Client: What is the target, and where is its site?

Consultant: It is a polymerase beta nucleotidyltransferase domain-containing protein from Bacteroidales, possibly just one domain of it. The site spans helices, strands and adjoining loops.

Client: Here is the target sequence: MYGLSDTVITDICSVFRSFPNIDKVLIFGSRAKGTYSEGSDIDLAAVGENITFNQLMDINIQIEDLGLLYKVDVVDYNKNVGTPIGEHIDRVGLLFYEKQ

And here is the starting binder, a nanobody: QVQLQESGGGLVQAGGSLRLSCAASGHSISLYAMGWFRQAPGKEREFVGAIGWSGLVTSYADSVKDRFTISRDNAKNTVYLEMNNLKPEDTAVYYCAASPEIGVENRGPEAYDYWGQGTQVTVSS

In silico complex, binder last:
């Protein structure tokens, strides 16, 4: 899915499961549009209440510790509402992770 | 599971206006992209428009662009379709739909997981 193996998706989702205030994560960018190349970034938007900068940093560290061959960028969906990134997510975003 | 119920349909003269509501229960619509579809007798269900998770991004079928407006009120768990300058060809059953998985650029009914029962809109000439 999204040009990614099930193992890669499962490993990234396991990081988000440790943050109970994250309700879902959307994938956007080229992998959501189907215009990706093999080395394309994994662009993710976390949807949840009271997501802090420190949580986003912690998520990035835990994802980096997975040792993936991809750059993974995680943004806060709510802080990007009304911006070009937020509009792009609303237009093409796809469900990547859902809590539960 | 989210449950959807449309209301506000009825008979209206050409050139008139109607506002449809789609009340959701079971889940917050903030988790869903929301769409409106319609089906006239003997025709396939067609895309009318959709609104993204934030409420700021919309997509409309060309046939209704500039006449119809979709809005959402996540606090009331409700989506609206304002229909202005109605034409006889707008006569159809109107359906509200929800997708947890897609943004507004995907216009196919197969991309939507949850559907309401529909509300009839009849536009007389």
């Amino acid at each position: 899915m999204y040009g990614l193996s099930d193992t890669v998706i499962t490993d990234i989702c396991s990081v988000f499961r440790s943050f109970p205030n994250i309700d879902k994560v959307l994938i956007f960018g080229s992998r959501a549009k189907g215009t990706y190349s093999e080395g394309s970034d994994i662009d993710l938007a976390a949807v949840g209440e009271n997501i802090t900068f420190n949580q986003l940093m912690d998520i990035n560290i835990q994802i980096e510790d997975l040792g993936l061959l991809y750059k993974v960028d995680v943004v806060d969906y709510n802080k990007n509402v009304g911006t070009p990134i937020g509009e792009h997510i609303d237009r093409v975003g796809l469900l990547f992770y859902e809590k539960q | 599971q989210v449950q959807l119920q449309e209301s506000g349909g009825g008979l209206v003269q050409a050139g008139g206006s109607l506002r449809l509501s789609c009340a959701a229960s079971g889940h917050s619509i903030s988790l869903y992209a929301m769409g409106w579809f319609r089906q006239a007798p003997g025709k396939e269900r067609e895309f009318v428009g959709a609104i993204g998770w934030s409420g700021l991004v919309t997509s409309y079928a060309d046939s209704v662009k500039d006449r119809f407006t979709i809005s959402r009120d996540n606090a009331k768990n409700t989506v609206y379709l304002e229909m202005n300058n109605l034409k006889p060809e707008d006569t159809a059953v109107y359906y509200c739909a929800a997708s947890p998985e897609i943004g507004v650029e995907n216009r196919g009914p197969e991309a939507y997981d949850y559907w309401g029962q529909g509300t009839q809109v009849t536009v007389s000439s």

Consultant: Numbering runs sequentially along each chain, with no antibody scheme. Every structure and outcome here comes from computational prediction, not from measurement.

Client: The first round changes the binder's leucine 56 to phenylalanine, in CDR2. How does it fare?

Consultant: It ranks lower than the start, which remains the working design. Neither is placed reliably on the target, so contacts offer no explanation.

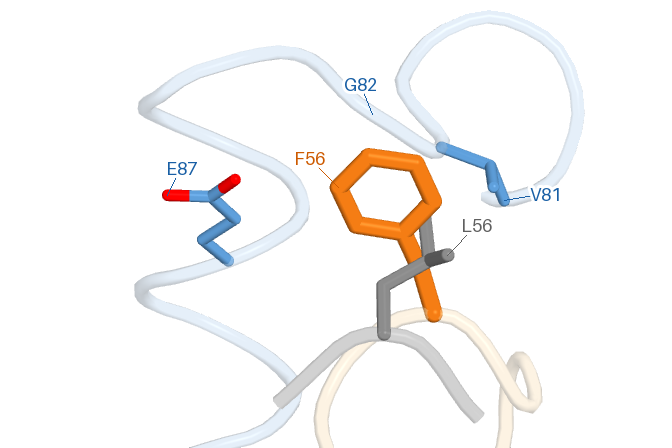
Leucine 56 to phenylalanine near target Val81, Gly82 and Glu87, with the old side chain gray, the new one orange and target residues blue. These views use one predicted model apiece and draw its polar contacts as dashes; the text goes by what most predictions agree on, which may be fewer bonds.

Client: What about valine 104 to serine, in CDR3?

Consultant: That scores below the start. A small polar side chain replaces a hydrophobic one, but with both placements uncertain, the cause is unclear.

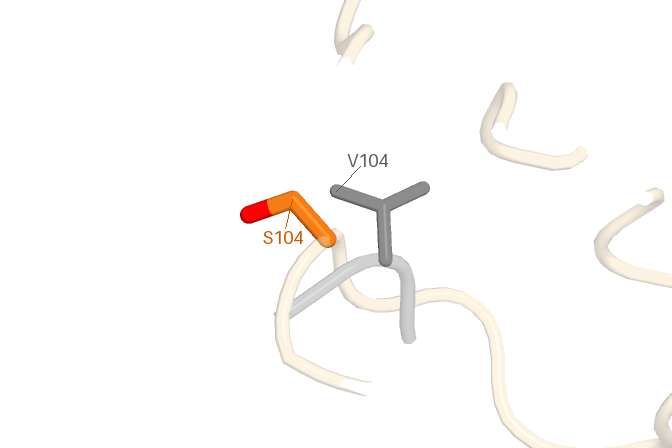
Valine 104 to serine, with the old binder laid onto the new pose and no target residue close enough to draw.

Client: And proline 100 to glutamine, also in CDR3?

Consultant: It is predicted to be harmful. Again, there is no dependable pose to interpret before or after.

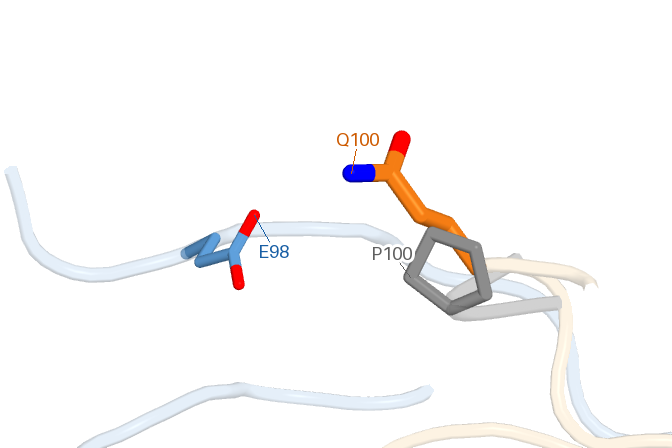
Proline 100 to glutamine, near target Glu98.

Client: How about proline 100 to asparagine?

Consultant: This is predicted to improve binding, and it becomes the working design. A credible pose emerges, with Asn100 hydrogen bonding to the target's Glu98. Proline cannot donate such a bond. Glutamine can, so asparagine's shorter reach may be what suits the spot.

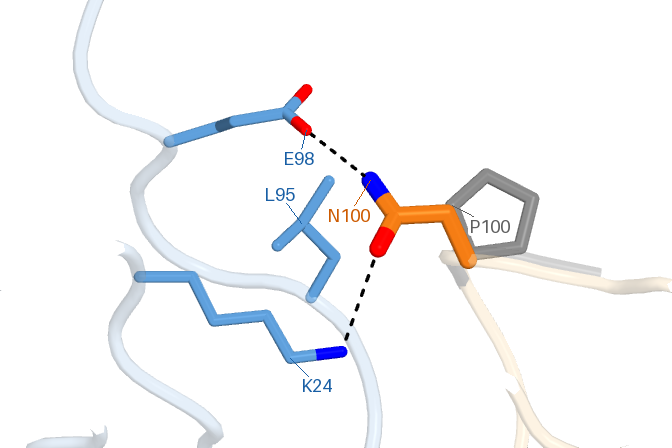
Proline 100 to asparagine, with target Lys24, Leu95 and Glu98.

Client: What does tryptophan 53 to arginine do, in CDR2?

Consultant: It ranks lower than the working design. Trp53 rests against the target's Leu26, Ile89, Asp90 and Gly93, whereas arginine leaves the pose uncertain. A charge probably suits that largely nonpolar patch poorly.

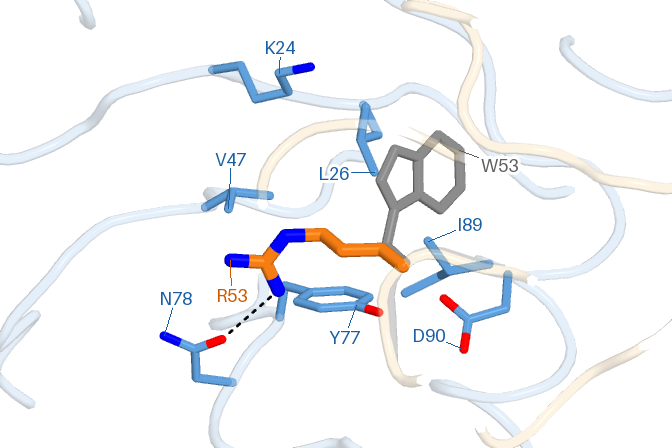
Tryptophan 53 to arginine, with target residues including Leu26, Ile89 and Asp90.

Client: And leucine 31 to tyrosine, in CDR1?

Consultant: Predicted affinity is far lower. Leu31 lies against the target's Lys24 and bonds to it through the backbone. With tyrosine no reliable pose remains, perhaps because the rigid ring fits badly.

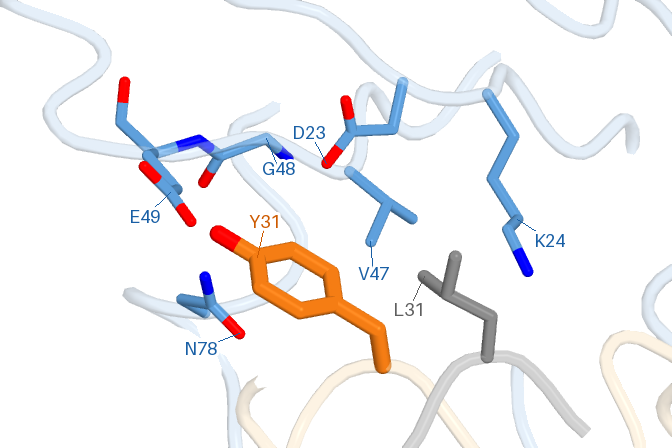
Leucine 31 to tyrosine, with target residues including Asp23, Lys24 and Val47.

Client: What happens with tryptophan 53 to threonine?

Consultant: It scores below the working design, and the placement becomes doubtful. Threonine is probably too short and polar to replace tryptophan's packing against the target's Leu26 and Ile89.

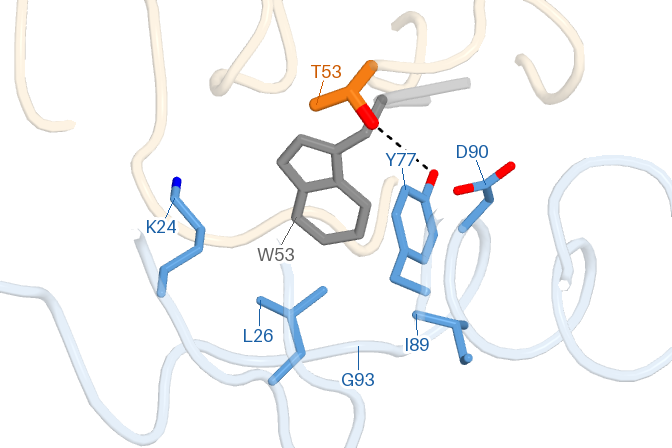
Tryptophan 53 to threonine, with target residues including Leu26, Ile89 and Asp90.

Client: And glycine 55 to lysine, in CDR2?

Consultant: That is predicted to impair binding severely. Gly55 only grazes the target's Asp90, so contacts hardly explain why the pose dissolves. The loop may need a backbone shape that glycine adopts easily.

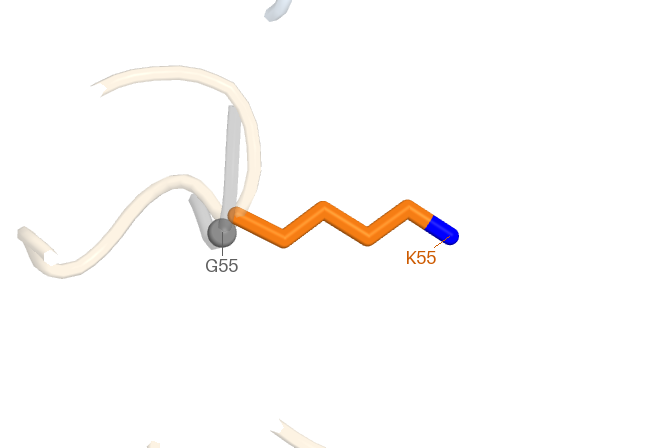
Glycine 55 to lysine, laid onto the earlier design's pose, with no target residue close enough to draw.

Client: What about leucine 31 to phenylalanine together with tyrosine 32 to tryptophan?

Consultant: The pair ranks far lower, with no trustworthy placement. Leu31 has its contacts with the target's Lys24 to lose, while Tyr32 has no consistent partner. Added bulk may disturb CDR1, but this round cannot divide the blame.

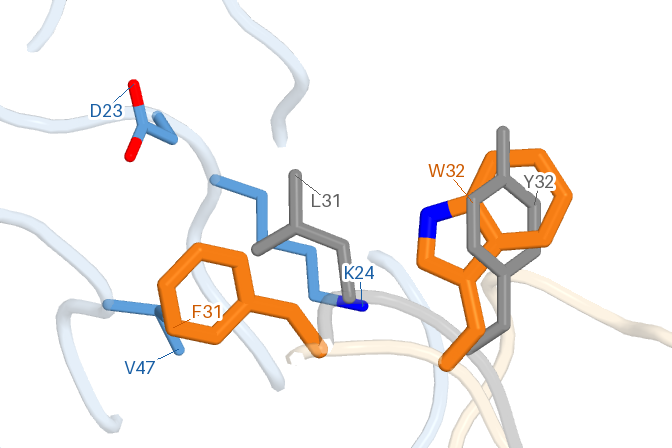
Leucine 31 to phenylalanine and tyrosine 32 to tryptophan, laid onto the earlier design's pose, with target Asp23, Lys24 and Val47.

Client: How does tryptophan 53 to histidine fare?

Consultant: It scores far below the working design, and the pose is lost. Histidine keeps a ring but is more polar, which suggests that aromaticity alone cannot satisfy the patch around the target's Leu26.

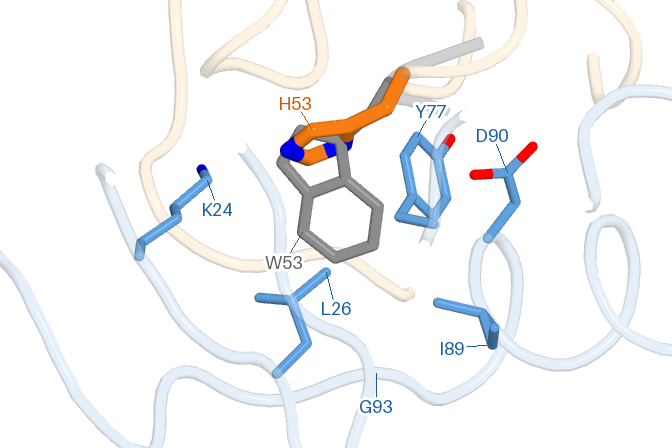
Tryptophan 53 to histidine, with target residues including Leu26, Ile89 and Gly93.

Client: And valine 104 to glutamate?

Consultant: It is predicted to be very harmful. Val104 forms backbone-to-backbone hydrogen bonds with the target's Asp90 and Arg91 and leans against Arg91. Glutamate might seem a natural partner for arginine, yet the placement becomes unreliable. Nearby Asp90 may repel it, or the spot may need nonpolar packing, which would also fit the serine result.

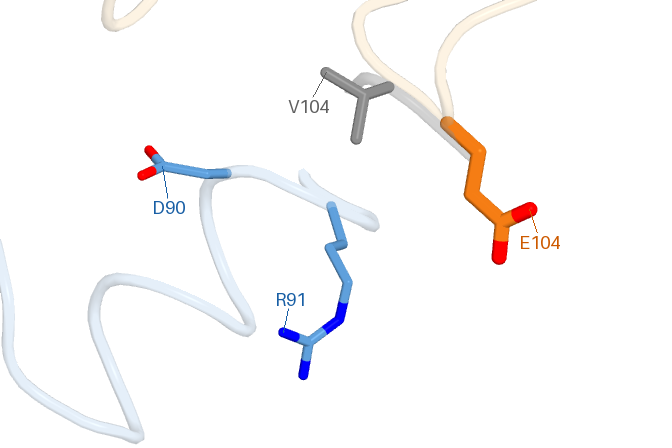
Valine 104 to glutamate, with target Asp90 and Arg91.

Client: What about tryptophan 53 to leucine?

Consultant: Predicted affinity is higher, making this the working design. Leu53 meets the target's Val47 and Tyr77 instead of tryptophan's partners. The binder's Ile102 picks up target Leu26, its Leu31 reaches Asp23, and its Glu105 forms a salt bridge with Arg91. Meanwhile, the binder's Ser54, Leu56 and Glu101 lose contacts with target Asp90, Val81 and Leu95, respectively. A smaller but still hydrophobic residue seems to let the loops settle differently.

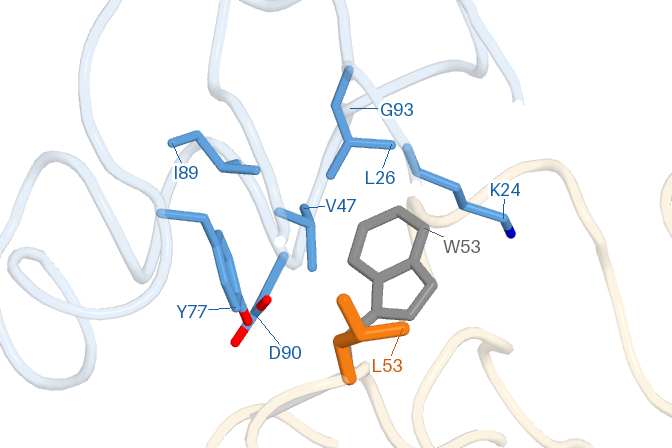
Tryptophan 53 to leucine, with target residues including Leu26, Val47 and Tyr77.

Client: On that design, what does leucine 31 to phenylalanine do alone?

Consultant: It ranks lower. Phe31 keeps leucine's packing against the target's Asp23 and the backbone bond to Lys24, and the binder's Ile102 even gains contacts with target Ile89 and Gly93. The contacts do not explain the drop.

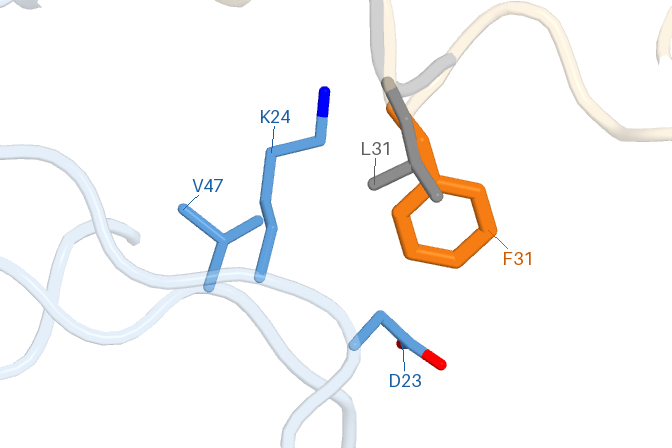
Leucine 31 to phenylalanine, with target Asp23, Lys24 and Val47.

Client: And asparagine 100 to tyrosine with valine 104 to arginine?

Consultant: Together they are predicted to impair binding greatly. In the working design, Asn100 sits against the target's Leu95, and Val104 bonds to the backbone of target Asp90 and Arg91. The variant has no dependable pose. Either larger side chain could be disrupting CDR3.

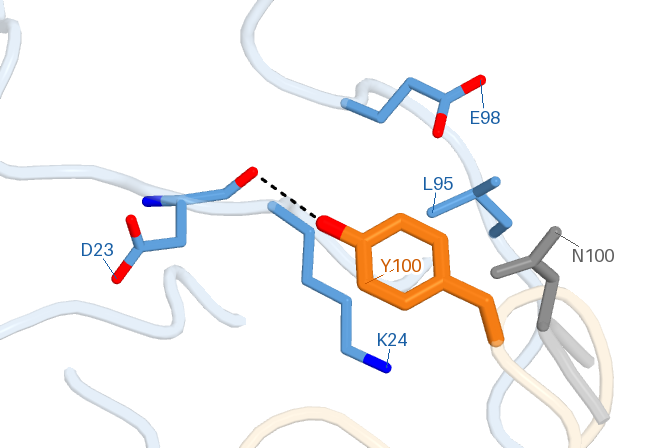
Asparagine 100 to tyrosine, with target Asp23, Lys24, Leu95 and Glu98.

Client: How about isoleucine 102 to methionine, in CDR3?

Consultant: It is predicted to be harmless but no real gain, so isoleucine stays. Both residues touch the target's Leu26 and share a backbone bond with its Gly93. Similar hydrophobic chains appear to do the same job.

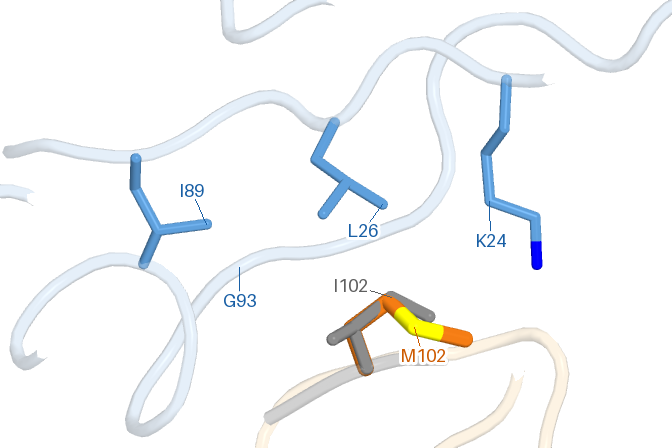
Isoleucine 102 to methionine, with target Lys24, Leu26, Ile89 and Gly93.

Client: And leucine 31 to glutamine?

Consultant: That scores below the working design. Gln31 keeps leucine's contacts and adds a hydrogen bond to the target's Asp23. The binder's Ile102 gains target Ile89, but its Leu53 loses Val47. The new bond may not repay the cost of taking a polar group out of water.

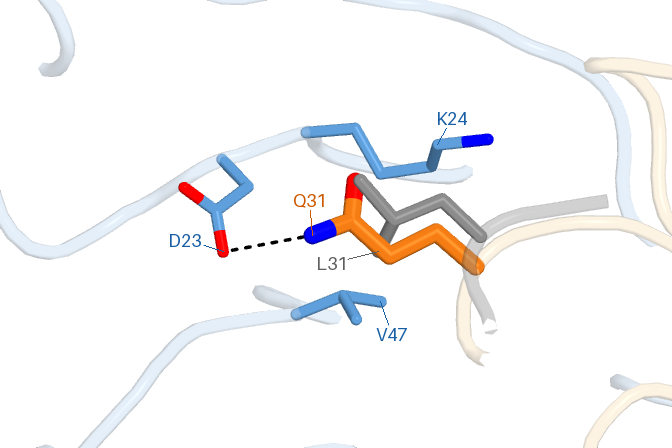
Leucine 31 to glutamine, with target Asp23, Lys24 and Val47.

Client: What about serine 30 to arginine, in CDR1, with glutamate 105 to aspartate, in CDR3?

Consultant: The pair is predicted to be helpful, and both replacements enter the working design. Ser30 has no lasting contact, whereas Arg30 forms salt bridges with the target's Asp23 and Glu49. Asp105 keeps glutamate's backbone bond, packing and salt bridge with target Arg91. The binder's Val57 also gains Arg91, and its Asn100 adds a backbone bond to target Lys24. The new charge pairing is a plausible cause, but neither replacement is tested alone.

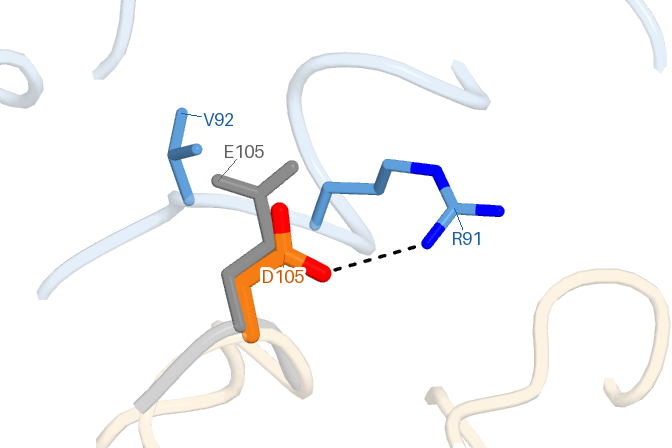
Glutamate 105 to aspartate, with target Arg91 and Val92.

Client: And isoleucine 102 to phenylalanine?

Consultant: It ranks higher and is carried forward. Ile102 touches the target's Leu26 and Ile89 and bonds to the backbone of its Gly93; Phe102 trades these for target Leu94. The binder's Leu31 gains target Val47, its Ser54 bonds to Asp90 again, and its Asn100 to Glu98. The ring may help by reseating the loops.

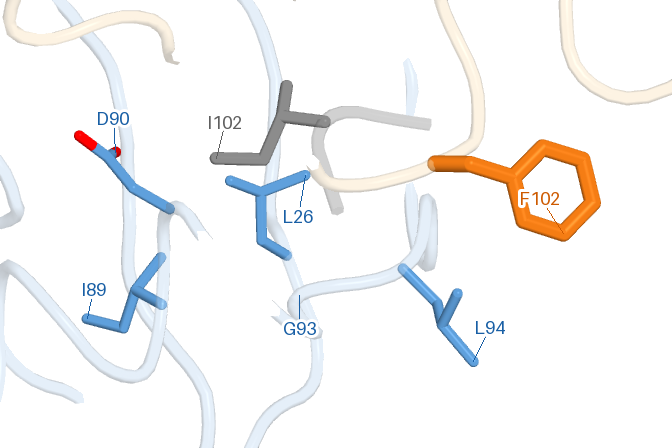
Isoleucine 102 to phenylalanine, with target residues including Leu26, Ile89 and Leu94.

Client: Which design comes out best overall?

Consultant: That one, carrying Arg30, Leu53, Asn100, Phe102 and Asp105. It scores far above the start, and its interface is modelled with confidence.

Its sequence is: QVQLQESGGGLVQAGGSLRLSCAASGHSIRLYAMGWFRQAPGKEREFVGAIGLSGLVTSYADSVKDRFTISRDNAKNTVYLEMNNLKPEDTAVYYCAASNEFGVDNRGPEAYDYWGQGTQVTVSS

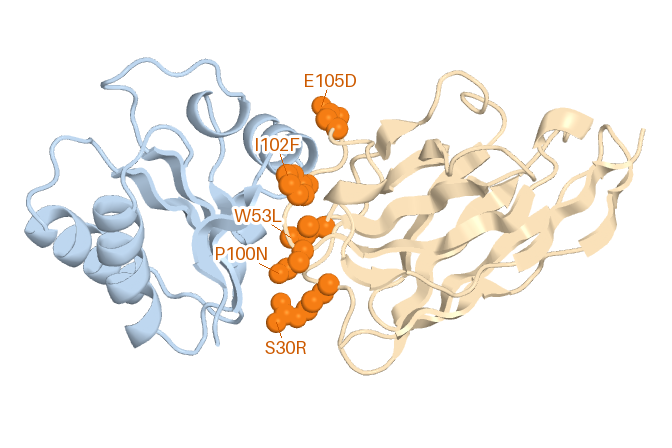
The whole final complex, with the target pale blue, the binder pale orange and side chains that differ from the start as orange spheres.

Client: So what does this target want from a binder?

Consultant: The predictions favor a CDR3 that pairs backbone to backbone with the target: binder Glu101 with Leu95, Gly103 with Gly93, Val104 with Asp90 and Arg91, and Asp105 with Arg91. Within that loop, they favor a short amide at 100 for target Lys24 and Glu98, valine at 104, and a hydrophobic residue at 102, best of those tried being phenylalanine against target Leu94.

They also favor leucine at binder position 31, against target Asp23 and Val47, and at 53, against Tyr77. The binder's Ser54, Val57 and Thr58 add contacts around target Asp90 and Arg91. Complementary charges appear welcome, though tested only together: binder Arg30 facing Asp23 and Glu49, and binder Asp105 facing Arg91.

On the binder, the predictions argue against polar or charged residues at 53 and 104, aromatic rings or glutamine at 31, lysine at 55 and, from uncertain poses only, phenylalanine at 56 and glutamine at 100.